The target was small nuclear ribonucleoprotein G from Tremellales fungi, one of the Sm proteins of the spliceosome. Its site was a patch of strands and their connecting loops.

Target sequence: MSRVAQPELKKFMDRRLFLHLQGGRNVSGVLRGFDMFLNLVVDNAYEELGAGIRKPCGMVVIRGNSVSSMELLDSMRV

Starting antibody Fv: VH: EVQLVESGGGLVQPGGSLRLSCAASGFTGEYASMHWVRQAPGKGLEWVASINLYDGYTYYADSVKGRFTISADTSKNTAYLQMNSLRAEDTAVYYCARFVVYSNGRNTFYWGQGTLVTVSS VL: DIQMTQSPSSLSASVGDRVTITCRASQSIFNYFAWYQQKPGKAPKLLIYSASSLESGVPSRFSGSRSGTDFTLTISSLQPEDFATYYCQQHYSSSLTFGQGTKVEIK

Folding the sequences together gives this model.
């Protein structure tokens, strides 16, 4: 199980993430909050559909147990 | 049964024009995009152009920008590639491909059989 | 543009061999990635979608995997009908890009 630890989530606050969810679904968005069960509040969210297709989702709550992995999207500084 | 059928290929002189069509049938996905991919004789696959059927936005490879126009008529389930100012290096088999998003999470490509465009004096 | 670097460009193998083809993306593309097989005079045939999912009707000897930006197609025991050119393809962006292809030849 490759879940992100709670201290690492604090570093990701207000950062844009790419979330891999159970069932092969992908969501991108800005982390606005999390709880002790690692449920996430993600704003400006999109369902990532591939081939340049994104479906806007607004603000969503992602259950911690549905997240397989996550990556930081806005890590590039230049 | 899903199907993509290209048509409109043929022999054309340099500087000429040609319009390719790609008719789609049997698709049920809510979100799709259409793509043209070409393959010159003995060469690999080269992306040419795309249209996102959700928002209508178009994209082009640098090699065809300003000369080719992709469009779609959703009422006919057909995408088009208008090719102007054709050059010898545009000679290729042109495939259409459709990326389809399904509710079950299977997001994948379907391909037609291709149509040959020959640009020759 | 996202570049897909495919290797090797060609290989020779015997029936029954394990064959591995790799493709590296120039940036993260997650699982928006496919493998195709193409035989002369035919359209590309989808083998693997979403980096590791086997397309319907494709033999189980084919498998795909991803590690970061590295993608691998494996044929566990090469068969006579597997002699073809193989292409990787990214579709994370609105532009598509393909690897240059790997021609798999007998012996």
């Amino acid at each position: 199980m490759s879940r992100v630890a709670q201290p690492e989530l604090k570093k990701f606050m207000d950062r844009r993430l790419f979330l891999h969810l159970q069932g092969g679904r992908n969501v991108s968005g800005v982390l606005r909050g999390f709880d002790m069960f690692l449920n996430l509040v993600v704003d400006n969210a999109y369902e990532e559909l591939g081939a340049g297709i994104r479906k806007p989702c607004g603000m969503v709550v992602i259950r911690g147990n549905s997240v397989s992995s996550m990556e930081l999207l806005d890590s590039m500084r230049v | 049964e899903v199907q993509l059928v290209e048509s409109g290929g043929g022999l054309v002189q340099p500087g000429g024009s040609l319009r390719l069509s790609c008719a789609a049938s049997g698709f049920t996905g809510e979100y799709a995009s259409m793509h043209w991919v070409r393959q010159a004789p003995g060469k690999g696959l080269e992306w040419v152009a795309s249209i996102n059927l959700y928002d209508g936005y178009t994209y082009y490879a640098d090699s065809v920008k300003g000369r080719f126009t992709i469009s779609a008529d959703t009422s006919k389930n057909t995408a088009y590639l208008q090719m102007n100012s054709l050059r010898a290096e545009d000679t290729a088999v042109y495939y259409c491909a459709r990326f389809v998003v399904y509710s079950n999470g299977r997001n994948t490509f379907y391909w037609g059989q291709g149509t040959l465009v020959t640009v020759s004096s | 543009d996202i570049q897909m670097t495919q290797s090797p460009s060609s290989l020779s193998a015997s029936v029954g061999d394990r064959v591995t083809i790799t493709c590296r993306a120039s940036q993260s593309i997650f699982n928006y990635f496919a493998w195709y097989q193409q035989k002369p005079g035919k359209a590309p045939k989808l083998l693997i979608y979403s980096a590791s999912s086997l397309e319907s009707g494709v033999p189980s000897r084919f498998s795909g995997s991803r590690s970061g930006t590295d993608f691998t197609l494996t044929i566990s025991s090469l068969q006579p009908e597997d002699f073809a050119t193989y292409y990787c393809q990214q579709h994370y962006s609105s532009s598509l890009t393909f690897g240059q292809g790997t021609k798999v030849e007998i012996k």

Numbering is sequential along each chain; antibody residues are marked VH or VL, and unmarked residues belong to the target. All structures and binding effects came from evaluating computer models, not from measurement.

In the starting lead, VH Tyr31, Phe99 and Val101 gathered around target Leu49, while VL Phe30 and Tyr32 rested on Phe18. VL His91 made a backbone hydrogen bond with Ala51, and VL Arg66 formed a salt bridge with Glu71. Each mutant was built on the current lead and compared with it.

When it came to VH Tyr31 to Phe with VH Phe99 to Ile, predicted binding stayed about where it was. VH Phe31 let go of Leu49 and Lys55, and the smaller VH Ile99 kept Gly50 but lost Leu49 and Ala51. New packing by VH Asn52 and Tyr54 around Ile53 may have compensated. The lead was unchanged.

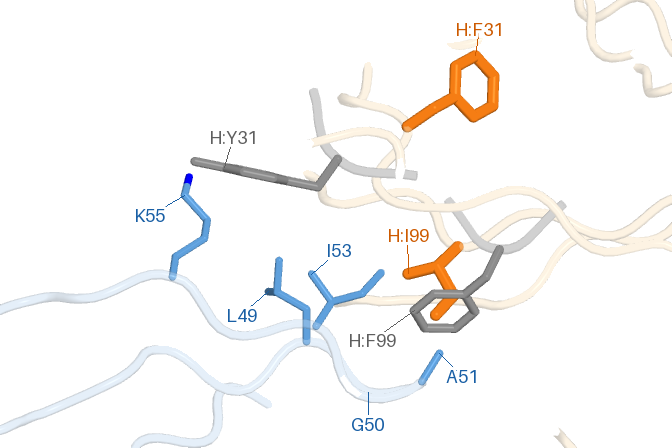
VH Tyr31 to Phe and Phe99 to Ile near Leu49, Ala51 and Lys55, with old side chains gray, new ones orange and target residues blue. In every panel, a dashed line is a polar contact in that particular model; the text follows the consensus of the predictions, so the two can differ.

Changing VL Phe30 to Asp and VL Tyr92 to Gly hurt predicted binding, and the mutant was dropped. In CDR-L1, VL Phe30 had covered Phe18, His20, Glu71 and Leu73, whereas VL Tyr92 only grazed the target. The mutant could not be placed reliably, so a mismatch between aspartate and this partly oily, partly acidic patch remained conjecture.

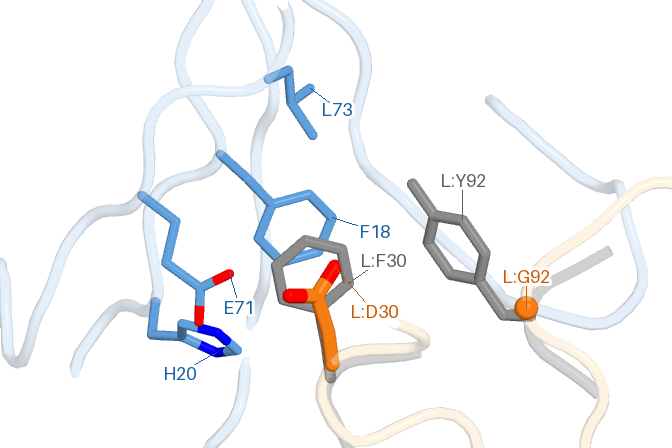
VL Phe30 to Asp and Tyr92 to Gly, overlaid on the earlier pose near Phe18, His20, Glu71 and Leu73.

VH Tyr31 to Ile with VH Ser33 to Leu, both in CDR-H1, had no clear predicted effect. VH Ile31 only brushed Leu49 and Lys55, where tyrosine had packed, while VH Leu33 pressed against Ala51 and Ile53, which serine had scarcely reached. The trade seemed even, and the lead stood.

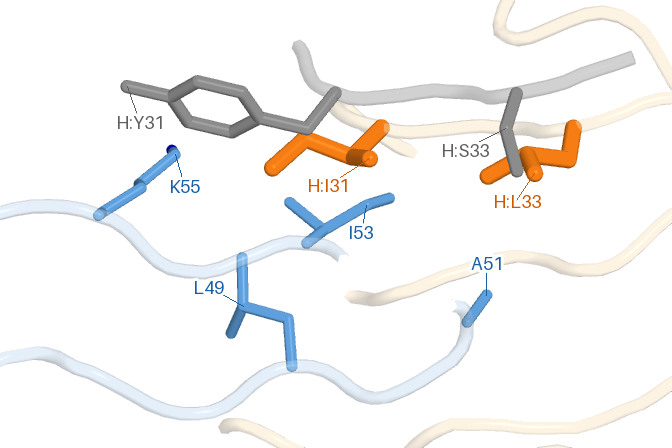
VH Tyr31 to Ile and Ser33 to Leu near Leu49, Ala51, Ile53 and Lys55.

VH Val101 to Ala with VL Phe30 to Met made the antibody stick more tightly in the model. VH Ala101 still packed on Leu49, and VL Met30 kept Phe18, Glu71 and Leu73 but gave up His20. Flexible methionine may have fitted better than a rigid ring, though the contacts showed no obvious gain. This became the current lead.

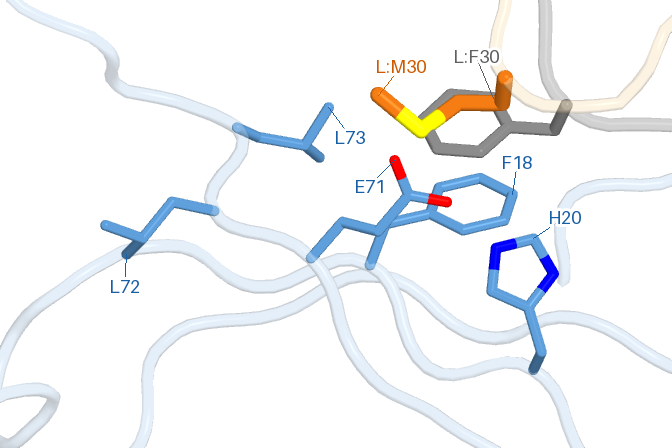
VL Phe30 to Met near Phe18, His20, Glu71 and Leu73.

With VH Ser103 to Lys and VL Tyr32 to Trp, predicted binding got worse. VH Lys103 reached from a previously idle position but only skimmed Gly23 and Arg25, a like charge. VL Trp32 preserved packing on Phe18, Glu48 and Gly50 while losing hydrogen bonds to Asn26 and the Glu48 backbone. Its bulk may have been awkward; neither substitution was kept.

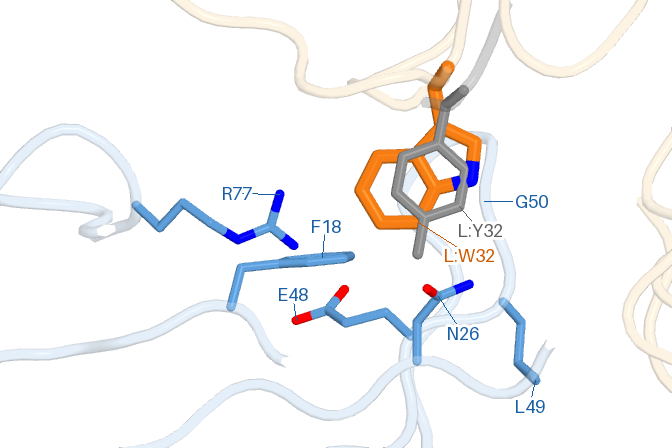
VL Tyr32 to Trp near Phe18, Asn26, Glu48 and Gly50.

Changing VL His91 to Asp and VL Ser94 to Gln, in CDR-L3, helped predicted binding. VL Asp91 retained the backbone pairing with Ala51, packed against it and added a side-chain hydrogen bond to its backbone, a natural role for a carboxylate. VL Gln94 settled onto Gly52, which serine had only brushed, and VH Phe109 met Ala51. This closer hold on the target loop probably explained the gain, and both substitutions entered the lead.

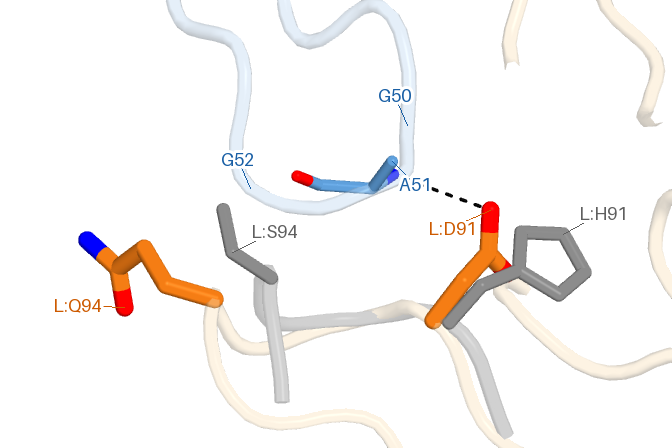
VL His91 to Asp and Ser94 to Gln near Gly50, Ala51 and Gly52.

VH Ser33 to Ile with VL Gln94 to Ser was predicted to be strongly unfavorable. VH Ile33 gained packing on Ala51 and Ile53, and VL Ser94 traded packing on Gly52 for a hydrogen bond to the Ala51 backbone. Elsewhere, VH Phe99 left Leu49, VH Phe109 left Ala51 and VL Asn31 lost its bond to Asn26. This wider disturbance may have caused the drop, and the mutant was discarded.

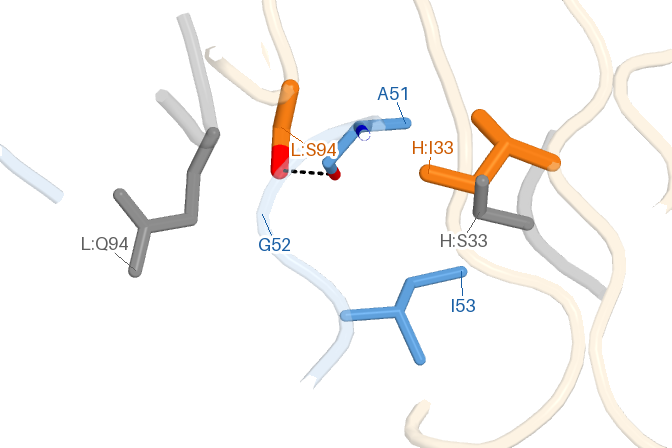
VH Ser33 to Ile and VL Gln94 to Ser near Ala51, Gly52 and Ile53.

VH Tyr31 to Val with VL Tyr32 to Phe tightened the modelled grip. VH Val31 withdrew from Leu49 and Lys55, and VH Tyr54 of CDR-H2 took over both, along with Ile53. VL Phe32 stayed on Phe18, Glu48 and Gly50 but lacked the hydroxyl for bonding to Asn26 and Glu48. Burying a hydroxyl costs its bonds to water, so those interactions may have been worth little. This became the current lead.

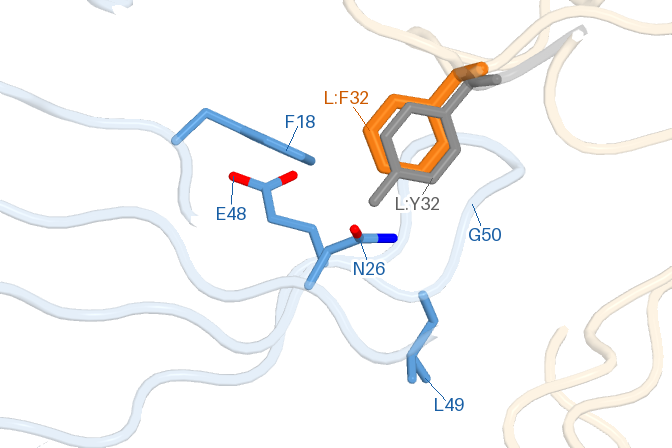
VL Tyr32 to Phe near Phe18, Asn26, Glu48 and Gly50.

As for VH Asn52 to Arg with VH Ala101 to Val, predicted binding hardly moved. VH Arg52 merely grazed Ile53, as asparagine had. VH Val101 restored packing on Leu49, which alanine by now scarcely reached, but VH Tyr54 lost its hold, perhaps cancelling the benefit. The lead remained.

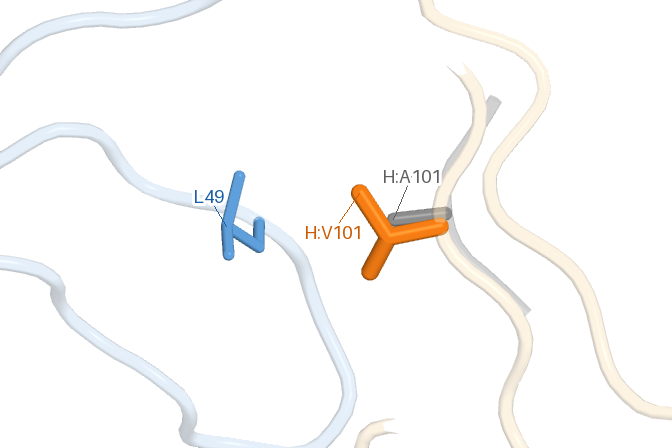
VH Ala101 to Val beside Leu49.

Changing VH Asn107 to Gln and VL Phe32 to Tyr weakened predicted binding. In CDR-H3, VH Gln107 kept asparagine's hydrogen bond to the Leu49 backbone, and VL Tyr32 recovered the bonds to Asn26 and Glu48. However, VH Tyr54 left Leu49 and Ile53, and VH Phe109 left Ala51. Fresh packing by VH Val31 and Phe99 apparently fell short, and the pair was rejected.

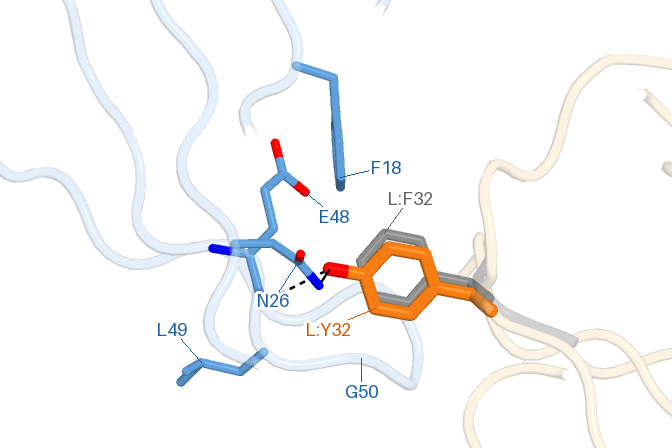
VL Phe32 to Tyr near Phe18, Asn26, Glu48 and Gly50.

VH Asn107 to Asp with VL Met30 to Phe was unfavorable in the model and was set aside. VL Phe30 covered Phe18, Glu71 and Leu73 just as methionine had. VH Asp107 lost the bond to the Leu49 backbone, plausibly because a carboxylate cannot donate a hydrogen bond as an amide can.

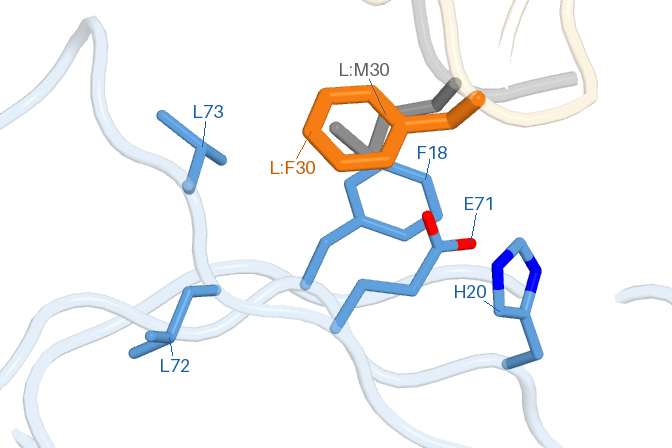
VL Met30 to Phe near Phe18, Glu71 and Leu73.

VH Tyr54 to Asp with VL Gln94 to Ala left the antibody sticking about as before, by prediction. VH Asp54 exchanged packing on Leu49, Ile53 and Lys55 for a salt bridge to Lys55, which VH Glu30 also engaged. VL Ala94 gave up glutamine's packing and hydrogen bond at Gly52. Charge pairing may have covered these losses, and the lead was retained.

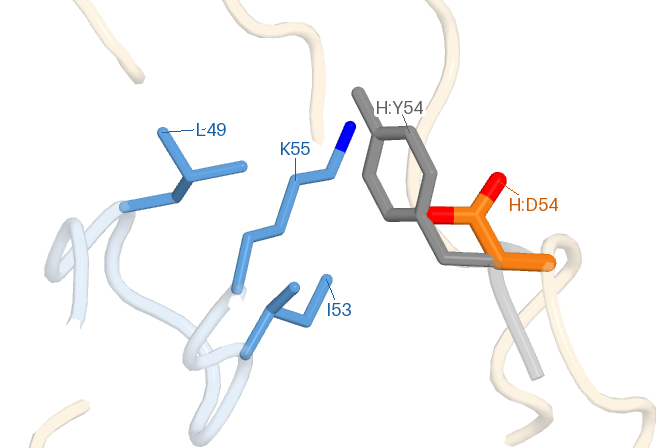
VH Tyr54 to Asp near Leu49, Ile53 and Lys55.

When it came to VL Asn31 to Leu with VL Asp91 to Leu, predicted binding got much worse. VL Leu31 packed on His20 as asparagine had. VL Leu91 kept the backbone pairing with Ala51 but lost the pairing with Gly52, along with the side-chain bond and packing at Ala51. A nonpolar side chain seemed ill suited to this exposed backbone, and the mutant was dropped.

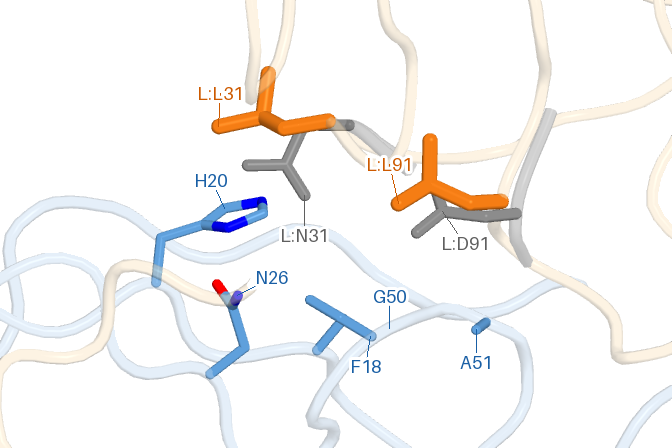
VL Asn31 to Leu and Asp91 to Leu near His20, Gly50 and Ala51.

Changing VH Phe109 to Ile and VL Tyr92 to Glu hurt predicted binding. VH Ile109 no longer reached Ala51, where the ring had rested. VL Glu92 kept a backbone hydrogen bond to Arg54 and added a salt bridge with it, which apparently could not offset the loss of the aromatic side chains. Neither was carried forward.

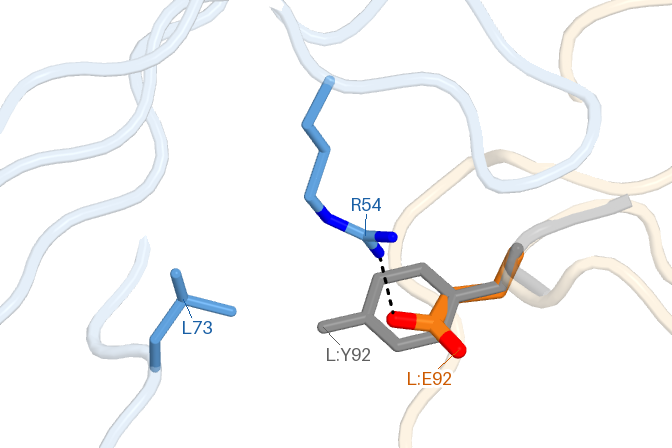
VL Tyr92 to Glu near Arg54 and Leu73.

VL Phe32 to Tyr with VL Tyr92 to Ile was computed to be highly unfavorable. VL Tyr32 again bonded to Asn26 and the Glu48 backbone but stopped packing on Glu48. VL Ile92 lost the backbone bond to Arg54 and only skimmed Gly52, perhaps because its branched side chain shifted CDR-L3. The lead stood.

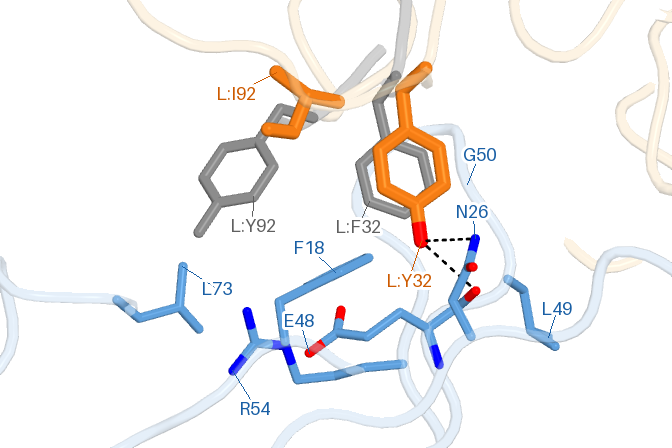
VL Phe32 to Tyr and Tyr92 to Ile near Phe18, Asn26, Glu48 and Arg54.

VH Asn107 to Phe with VL Leu96 to Met made the antibody stick far less tightly in the model. VH Phe107 packed on Leu49 but could not hydrogen bond to its backbone, and VL Met96 lost leucine's faint contact with Ala51. Nonpolar packing seemed a poor replacement for the amide's bond, and the pair was discarded.

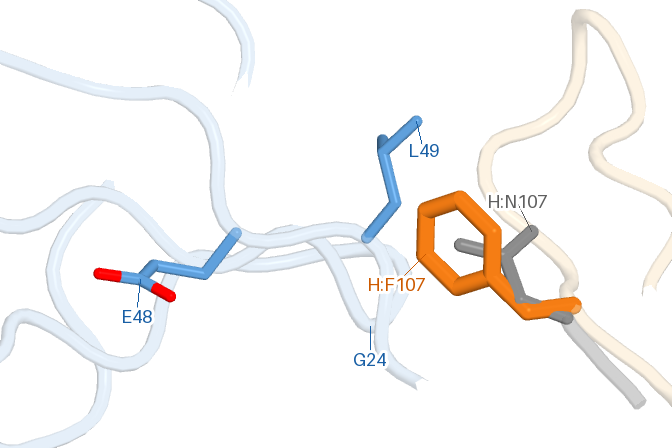
VH Asn107 to Phe near Gly24, Glu48 and Leu49.

With VH Phe109 to Glu and VL Asp91 to Ser, predicted binding got worse. VH Glu109 made no lasting contact. VL Ser91 kept the backbone pairing with Ala51 and Gly52 but lost the side-chain bond and packing. Both substitutions loosened the hold on Ala51, the likely cause, and neither was kept.

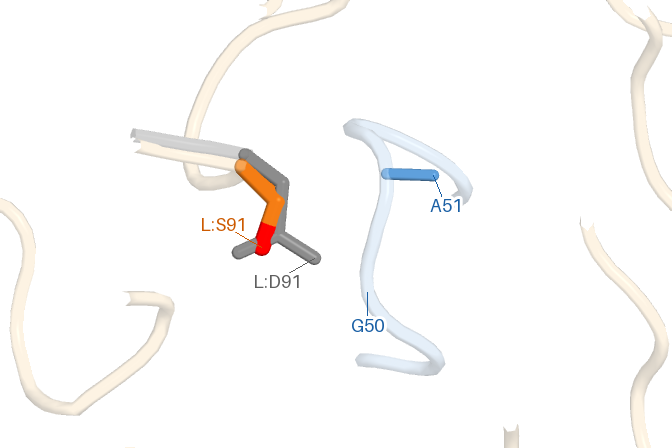
VL Asp91 to Ser near Gly50 and Ala51.

The best design overall carried VH Tyr31 to Val and Val101 to Ala, with VL Phe30 to Met, Tyr32 to Phe, His91 to Asp and Ser94 to Gln. It had a confidently modelled interface and was predicted to bind far better than the starting antibody.

Final sequence: VH: EVQLVESGGGLVQPGGSLRLSCAASGFTGEVASMHWVRQAPGKGLEWVASINLYDGYTYYADSVKGRFTISADTSKNTAYLQMNSLRAEDTAVYYCARFVAYSNGRNTFYWGQGTLVTVSS VL: DIQMTQSPSSLSASVGDRVTITCRASQSIMNFFAWYQQKPGKAPKLLIYSASSLESGVPSRFSGSRSGTDFTLTISSLQPEDFATYYCQQDYSQSLTFGQGTKVEIK

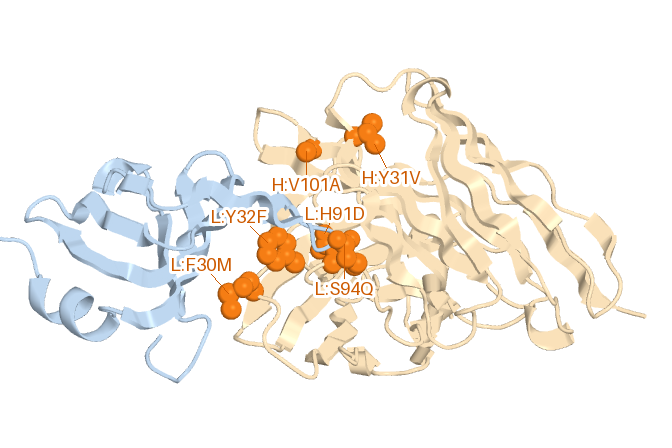
The final complex, with the target pale blue, the antibody pale orange and side chains differing from the start as orange spheres.

Because substitutions came in pairs, their individual roles remained inferences. The predictions favored a close hold on the target from Leu49 to Gly52: aspartate at VL 91 and asparagine at VH 107 bonding to its backbone, with phenylalanines at VH 99 and 109 packed against it. Around Phe18 they favored methionine at VL 30 and phenylalanine at VL 32, supported by VL Arg66 pairing with Glu71 and VL Tyr92 bonding to Arg54 through its backbone. VH 31, 54 and 101 appeared more tolerant, and mutants with isoleucine at VH 99 or alanine at VL 94 held their ground.

The predictions argued against mutants that replaced VL Asp91, VL Tyr92, VH Asn107 or VH Phe109, put aspartate at VL 30, or enlarged the ring or restored the hydroxyl at VL 32. Added hydrogen bonds and salt bridges did not rescue predicted binding when the hold around Ala51 loosened.